A phenylalanine in a loop of ribosome-binding factor A, from an unclassified Spirochaetota bacterium, was the landmark of this binding site. A helix bearing both charged and nonpolar side chains lay nearby, along with exposed strands. The binder was a three-helix miniprotein of 76 residues.

Target sequence: MDYRTQKLEELIKEKLSLLLVKGLKDPRLLDSFITILDVKLARDGRSAKVIISVIGSEKEKSDAIRGFESARGFIQMKIGKELRVKYIPHLYFQLDDETEDRVRLVHRLIELERGEE

Starting binder: SERELRQQVKKDWKELRPLIAKLADKDESGAIKVLSITINVVKELKRNAENYTPEQALQKIIATYQALIEFVKGQL

Modelled complex:
Amino acid sequence: MDYRTQKLEELIKEKLSLLLVKGLKDPRLLDSFITILDVKLARDGRSAKVIISVIGSEKEKSDAIRGFESARGFIQMKIGKELRVKYIPHLYFQLDDETEDRVRLVHRLIELERGEE
Amino acid sequence: SERELRQQVKKDWKELRPLIAKLADKDESGAIKVLSITINVVKELKRNAENYTPEQALQKIIATYQALIEFVKGQL
């Protein structure tokens, strides 16, 4: 992965994180704990995956993704203006699958193995 | 418990978020550094998830975010 790709990924992550705290009005994005963990740019530079962590219920996780998808055009417009790029990549929003759920699963399995409580 | 700690994280984030937004208006670089800290604590806990109970992870987020709230208030 070249240095320019990493710099663009970091810039998108920074600007999106700032936009999340300053400019997104959707209750599904305002009322939940949401963190932009990473941005992964495709090799051709035309799309990027935005990796999101949500601490909350499955409904809150689904609602966050829907909120980001509903706001995609606005997000791309705002970030495109700030980055001075000819084309901002198309953003695909994706939950960071299962790391939080893995911790919960491990604790659930430990409880079941000890069983008698 | 864990439910109460999740609610506390959400409460602290709801307090911290507008403070970061205010800081960004006067010191964008500082706001980006604060945001990086909020992100990096979550990333570290997810990378090392097997080393923490859910309660321990939430407590670390709470401690970090509460320290950032006080720090940002001092910058404003």

Every structure and outcome here came from a model's prediction, and none from a laboratory measurement. Each variant was made from, and compared with, the best design so far, called the parent.

## Variant 1: K14R and E28R

Binder K14, in helix 1, only grazed target D31. E28, in helix 2, formed a salt bridge with target K15 and lay against L18, close to the like-charged E82. With K14R and E28R, the binder was predicted to bind less strongly.

R14 remained marginal. R28 paired with target E82 but faced the positive K15 and left L18, which may have been a poor trade.

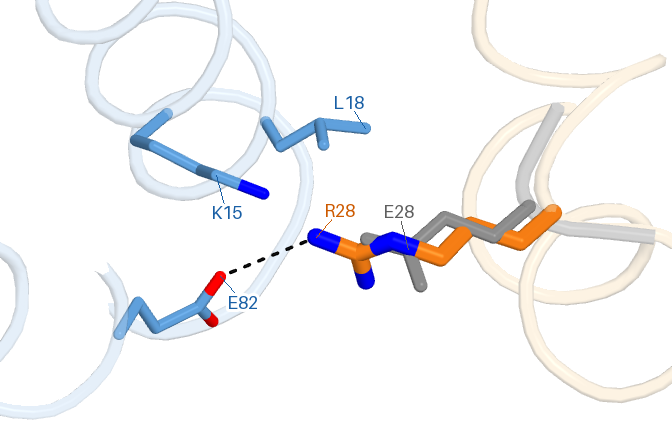
E28R beside target K15, L18 and E82, with the old side chain gray, the new one orange and the target's residues blue. Each close-up shows one of several predicted models, with close polar atoms joined by dashes; the text follows the consensus of the predictions, so the two can differ.

## Variant 2: E28Q and L35S

E28Q removed the charge facing target K15, while L35S shortened a helix 2 leucine that rested on target S17 and L18. The pair probably made a far worse binder.

The model could no longer place the binder with confidence. Losing a salt bridge and a nonpolar contact together was a plausible cause, though their shares could not be separated.

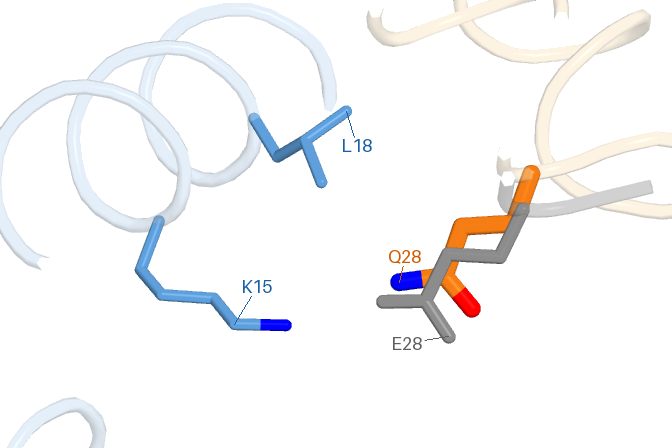
E28Q with target K15 and L18.

## Variant 3: E2Y and W13L

In helix 1, E2 had no lasting contact, whereas W13 spanned target V21 and the landmark F33. E2Y with W13L probably impaired binding.

Y2 found no partner. L13 kept F33 but lost V21, and binder V42 also slipped off F33. Leucine seemed too small to cover what the tryptophan ring had covered.

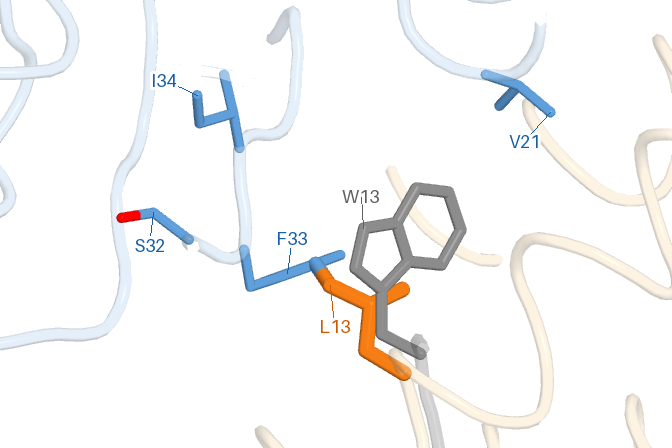
W13L with target V21, S32, F33 and I34.

## Variant 4: K14L

This substitution changed only the lysine that brushed target D31. Relative to the parent, predicted affinity was raised, and K14L was carried forward.

L14 settled against D31, and binder I39 gained target L37, although P54 lost target H107. A compact nonpolar side chain apparently fitted this loop better than a flexible charged one, even beside an aspartate.

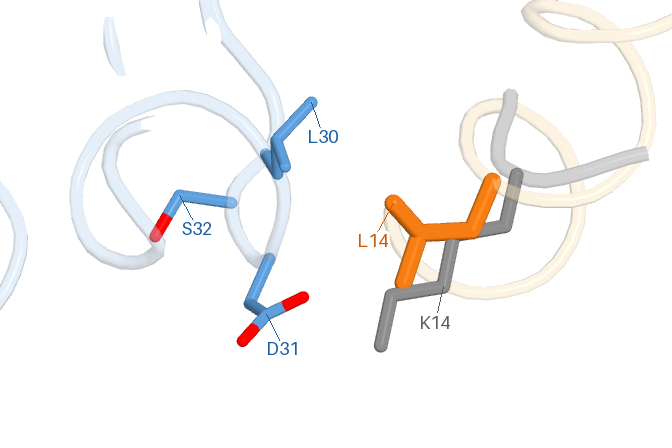
K14L with target L30, D31 and S32.

## Variant 5: R6Q and S36K

R6, in helix 1, leaned on target I55, and S36, in helix 2, made no persistent contact. Following R6Q and S36K, the modelled binder bound more strongly and became the parent.

Q6 kept the I55 contact. K36 reached the target helix, forming salt bridges with E10 and E14. This charge pairing offered a likely explanation, but neither substitution was tried alone.

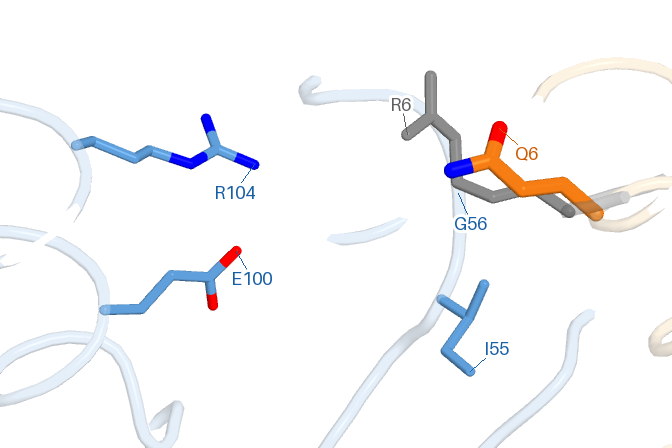
R6Q with target I55, G56, E100 and R104.

## Variant 6: K10Y

Binder K10, in helix 1, formed a salt bridge with target E60 and a hydrogen bond to the backbone of D31. The K10Y variant was expected to bind far less avidly than the parent.

Y10 kept the hydrogen bond and lay against target D31 and S32, but the salt bridge was gone. The added surface evidently could not replace a positive charge near E60.

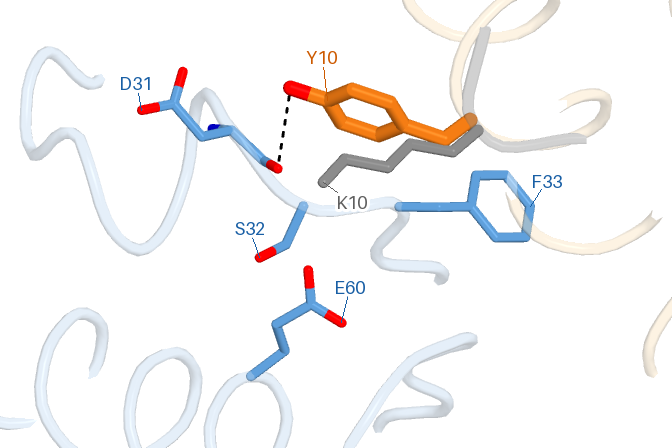
K10Y with target D31, S32, F33 and E60.

## Variant 7: A21K and K43P

A21, in helix 1, touched target K22. K43, in helix 2, lay along target L37 and paired with D38, close to the positive K13. Given A21K and K43P, the binder was predicted to bind far less strongly.

No reliable arrangement of the complex emerged. Proline lacks the backbone hydrogen that a helix needs and cannot pair with D38, while the new lysine may have repelled target K22. Either substitution could have done the damage.

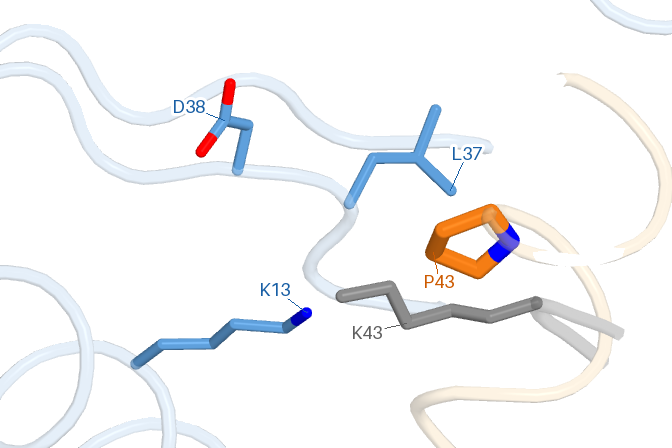
K43P with target K13, L37 and D38.

## Variant 8: K22E and I39R

The binder's own K22, in helix 1, had no regular partner, while I39, in helix 2, sat against target K13 and T35. K22E with I39R probably gave a better binder, and both were carried forward.

E22 stayed free. R39 stretched along target K13, T35, I36 and L37, hydrogen-bonded to S17 and paired with E10, which binder K36 relinquished. Arginine's long stem and polar tip plausibly suited this mixed surface despite the nearby charge of K13, although K22E may also have contributed.

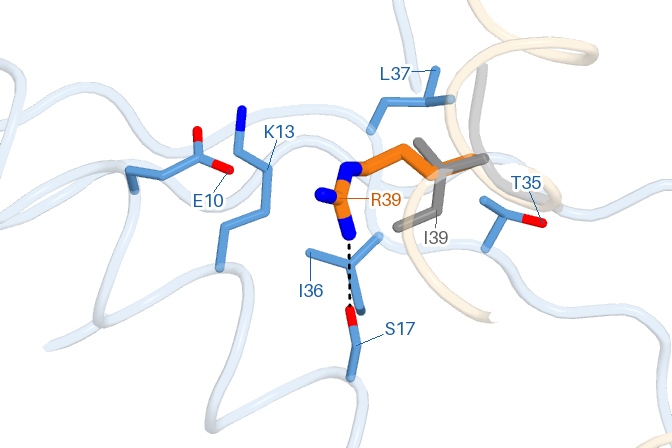
I39R with target E10, K13, S17, T35, I36 and L37.

## Variant 9: V9S and R39F

V9, in helix 1, touched target F33, and R39 linked the target's helix and strand. V9S with R39F probably made little difference to binding, so the parent stayed.

S9 still met F33. F39 gave up the salt bridge and hydrogen bond but covered target S17, T35 and I36. An aromatic ring may have compensated through close packing, suggesting that position 39 did not strictly require a charge.

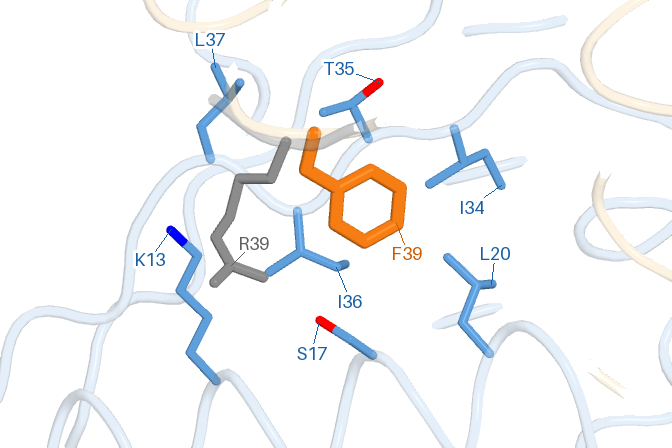
R39F with target K13, S17, L20, I34, T35, I36 and L37.

## Variant 10: W13V and I20E

Both W13 and I20, in helix 1, rested on target V21, with W13 also covering F33. With W13V and I20E, computed affinity was lowered relative to the parent.

V13 retained only F33, and E20 set a charge against the nonpolar V21. Binder Q6 and L58 also lost target I55. As with leucine, a smaller residue at position 13 failed to reach V21, a likely part of the cost.

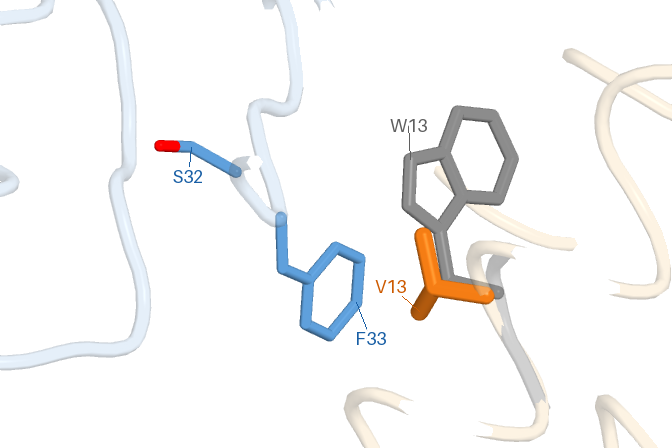
W13V with target S32 and F33, the old binder superimposed on the new pose.

## Variant 11: A21D

This substitution placed an acid where alanine had touched target K22. Following A21D, the binder was predicted to bind about as strongly as before, and the parent was kept.

D21 formed a salt bridge with K22, while binder I20 lost target V21. The two effects may have cancelled, or the bridge may have added little because binder D25 already paired with that lysine.

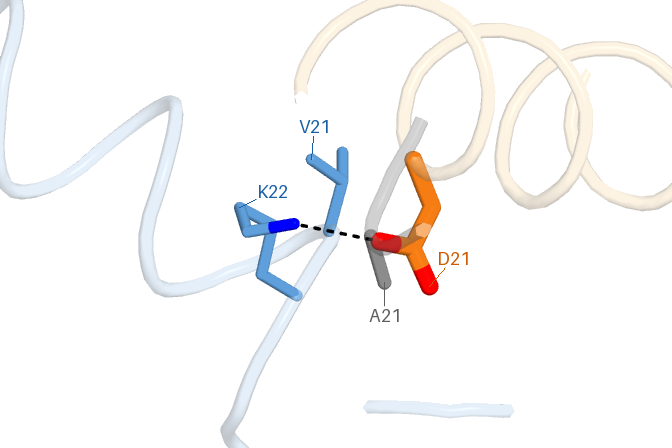
A21D with target V21 and K22.

## Variant 12: E28G and L35V

In this parent, E28 lay against target L18, and L35 reached S17, L18 and V21. The variant carrying E28G and L35V was expected to bind less avidly.

G28 touched nothing consistently, and V35 kept only S17. Binder R39 and V42 also lost target L37. Uncovering the nonpolar L18 and V21 probably mattered, and both new residues favor helices less than those they replaced.

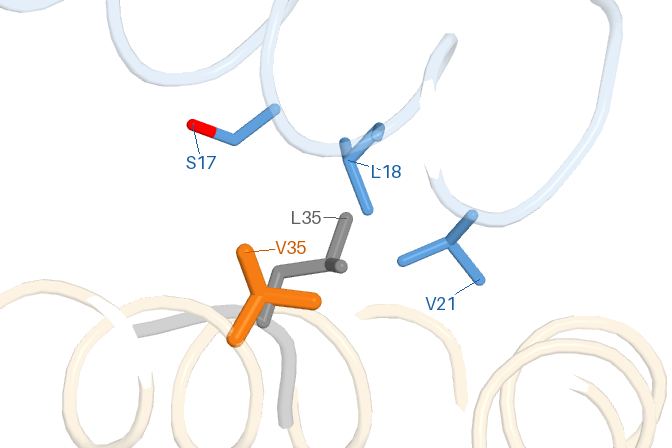
L35V with target S17, L18 and V21.

## Variant 13: L58E

Binder L58, in helix 3, made a nonpolar contact with target I55. With L58E, the binder was predicted to bind about as strongly, and the parent remained.

E58 had no stable contact with the target. The leucine's contact therefore appeared to be peripheral and worth little.

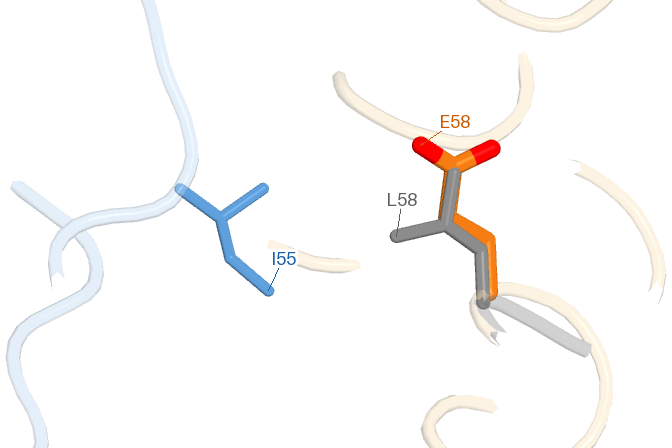
L58E with target I55.

## Variant 14: E28A and K36L

E28 touched target L18, while K36 by now had no lasting partner. E28A with K36L probably made a worse binder.

Neither new residue engaged the target. The lost L18 contact may have mattered, as may the removal of a positive charge near the target's glutamates, but the contacts did not settle the question.

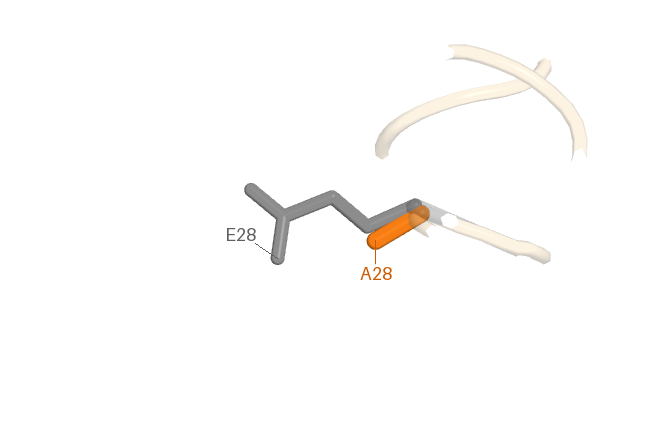
E28A, with the old binder superimposed on the new pose and no target residue near enough to draw.

## Variant 15: L35H and Y65I

L35 covered target S17, L18 and V21, and Y65, in helix 3, bordered F33. L35H with Y65I probably left binding about the same, and neither was kept.

H35 lost L18 and V21 but hydrogen-bonded to the backbone of S17, and I65 still met F33. Binder Q6 gained a hydrogen bond to the backbone of target G56, while K10 and R39 lost theirs. Gains and losses may have balanced.

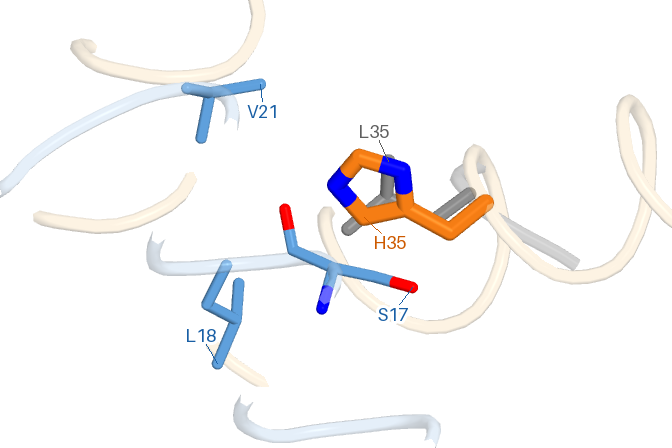
L35H with target S17, L18 and V21, the old binder superimposed on the new pose.

## Variant 16: L14F and L35M

L14 sat against target D31, and L35 against S17, L18 and V21. With L14F and L35M, predicted affinity fell below the parent's.

F14 added target S32, but M35 lost L18. Binder V42 and I61 left F33, and K10 lost its backbone hydrogen bond to D31. The larger ring may have displaced the loop, or methionine may have fitted the target helix less well.

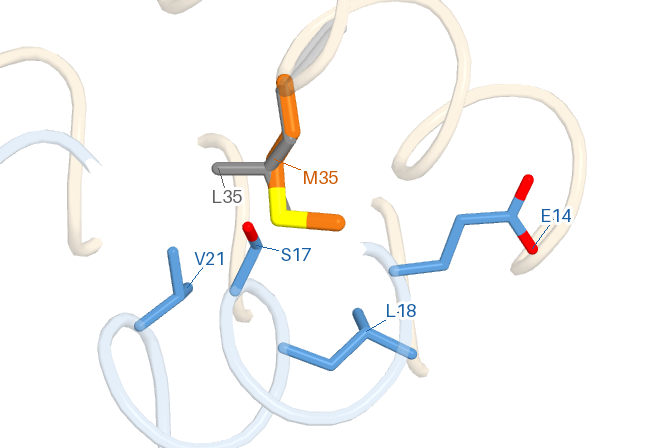
L35M with target E14, S17, L18 and V21.

## Variant 17: K46I and Y65E

K46, in helix 2, lay along target L37 and formed a salt bridge with D96, while Y65 touched F33. Following K46I and Y65E, the modelled binder bound about as strongly as before, so the parent stood.

I46 kept L37 and exchanged D96 for T99, and E65 still touched F33. Neither the salt bridge nor the aromatic ring seemed essential, although binder V9's new contact with target I55 might have masked a cost.

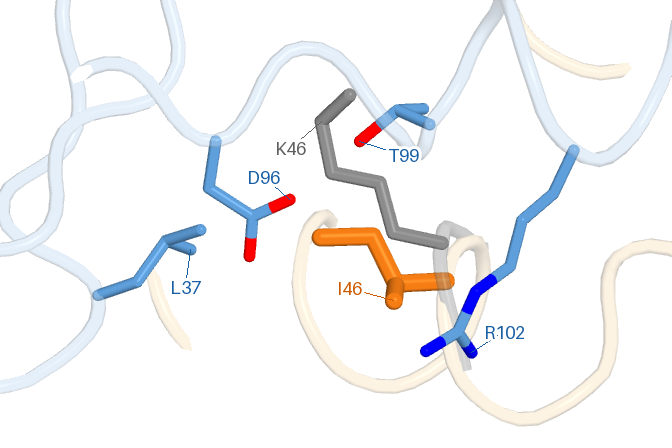
K46I with target L37, D96, T99 and R102, the old binder superimposed on the new pose.

## Variant 18: L14K and L35I

L14K restored the original lysine beside target D31, and L35I moved the branch point of the side chain facing S17, L18 and V21. This variant was expected to bind less avidly than the parent.

K14 formed a salt bridge with D31, but I35 lost V21, as did binder I20. The result agreed with the earlier preference for leucine at position 14, though the altered shape at 35 could also have contributed.

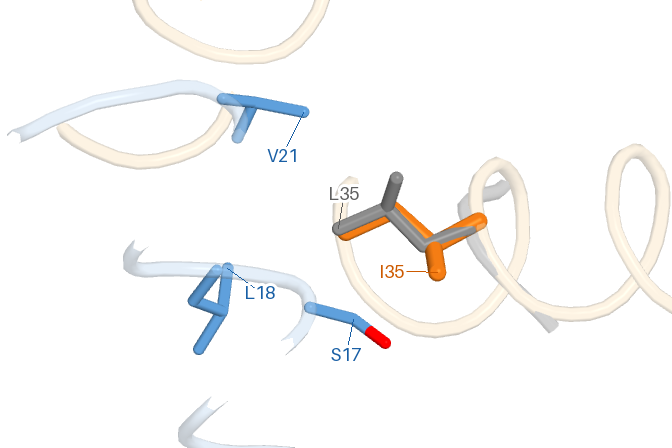
L35I with target S17, L18 and V21.

## What the target asked of a binder

The best design was variant 8, carrying R6Q, K14L, K22E, S36K and I39R. Its interface was modelled with confidence, and it was predicted to bind far better than the starting binder.

Final binder: SERELQQQVKKDWLELRPLIAELADKDESGAIKVLKITRNVVKELKRNAENYTPEQALQKIIATYQALIEFVKGQL

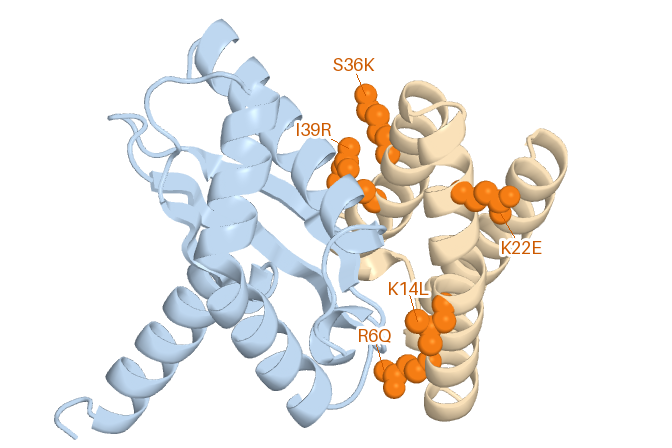
The whole final complex, with the target pale blue, the binder pale orange and the side chains that differ from the start as orange spheres.

The predictions favored nonpolar cover for target L18, V21 and F33. This meant a large aromatic at binder position 13 and leucine at 35, where only histidine, paired with another substitution, held level. Single substitutions gave the clearest preferences: leucine over lysine at 14, against the target's D31, and lysine over tyrosine at 10, facing its E60.

Position 39 suited a large side chain lying between the target's helix and strand, with arginine retained and phenylalanine apparently tolerated. Glutamate was worth keeping at 28, near target K15 and L18, although its replacements were never tested alone. Binder positions 46, 58 and 65 appeared more forgiving.

The predictions argued against shrinking positions 13 or 35, removing the positive charge at 10 and, less certainly, putting proline in helix 2 or lysine opposite target K22. A new salt bridge did not by itself ensure a predicted gain, particularly when nonpolar contact with target L18 or V21 was lost along the way.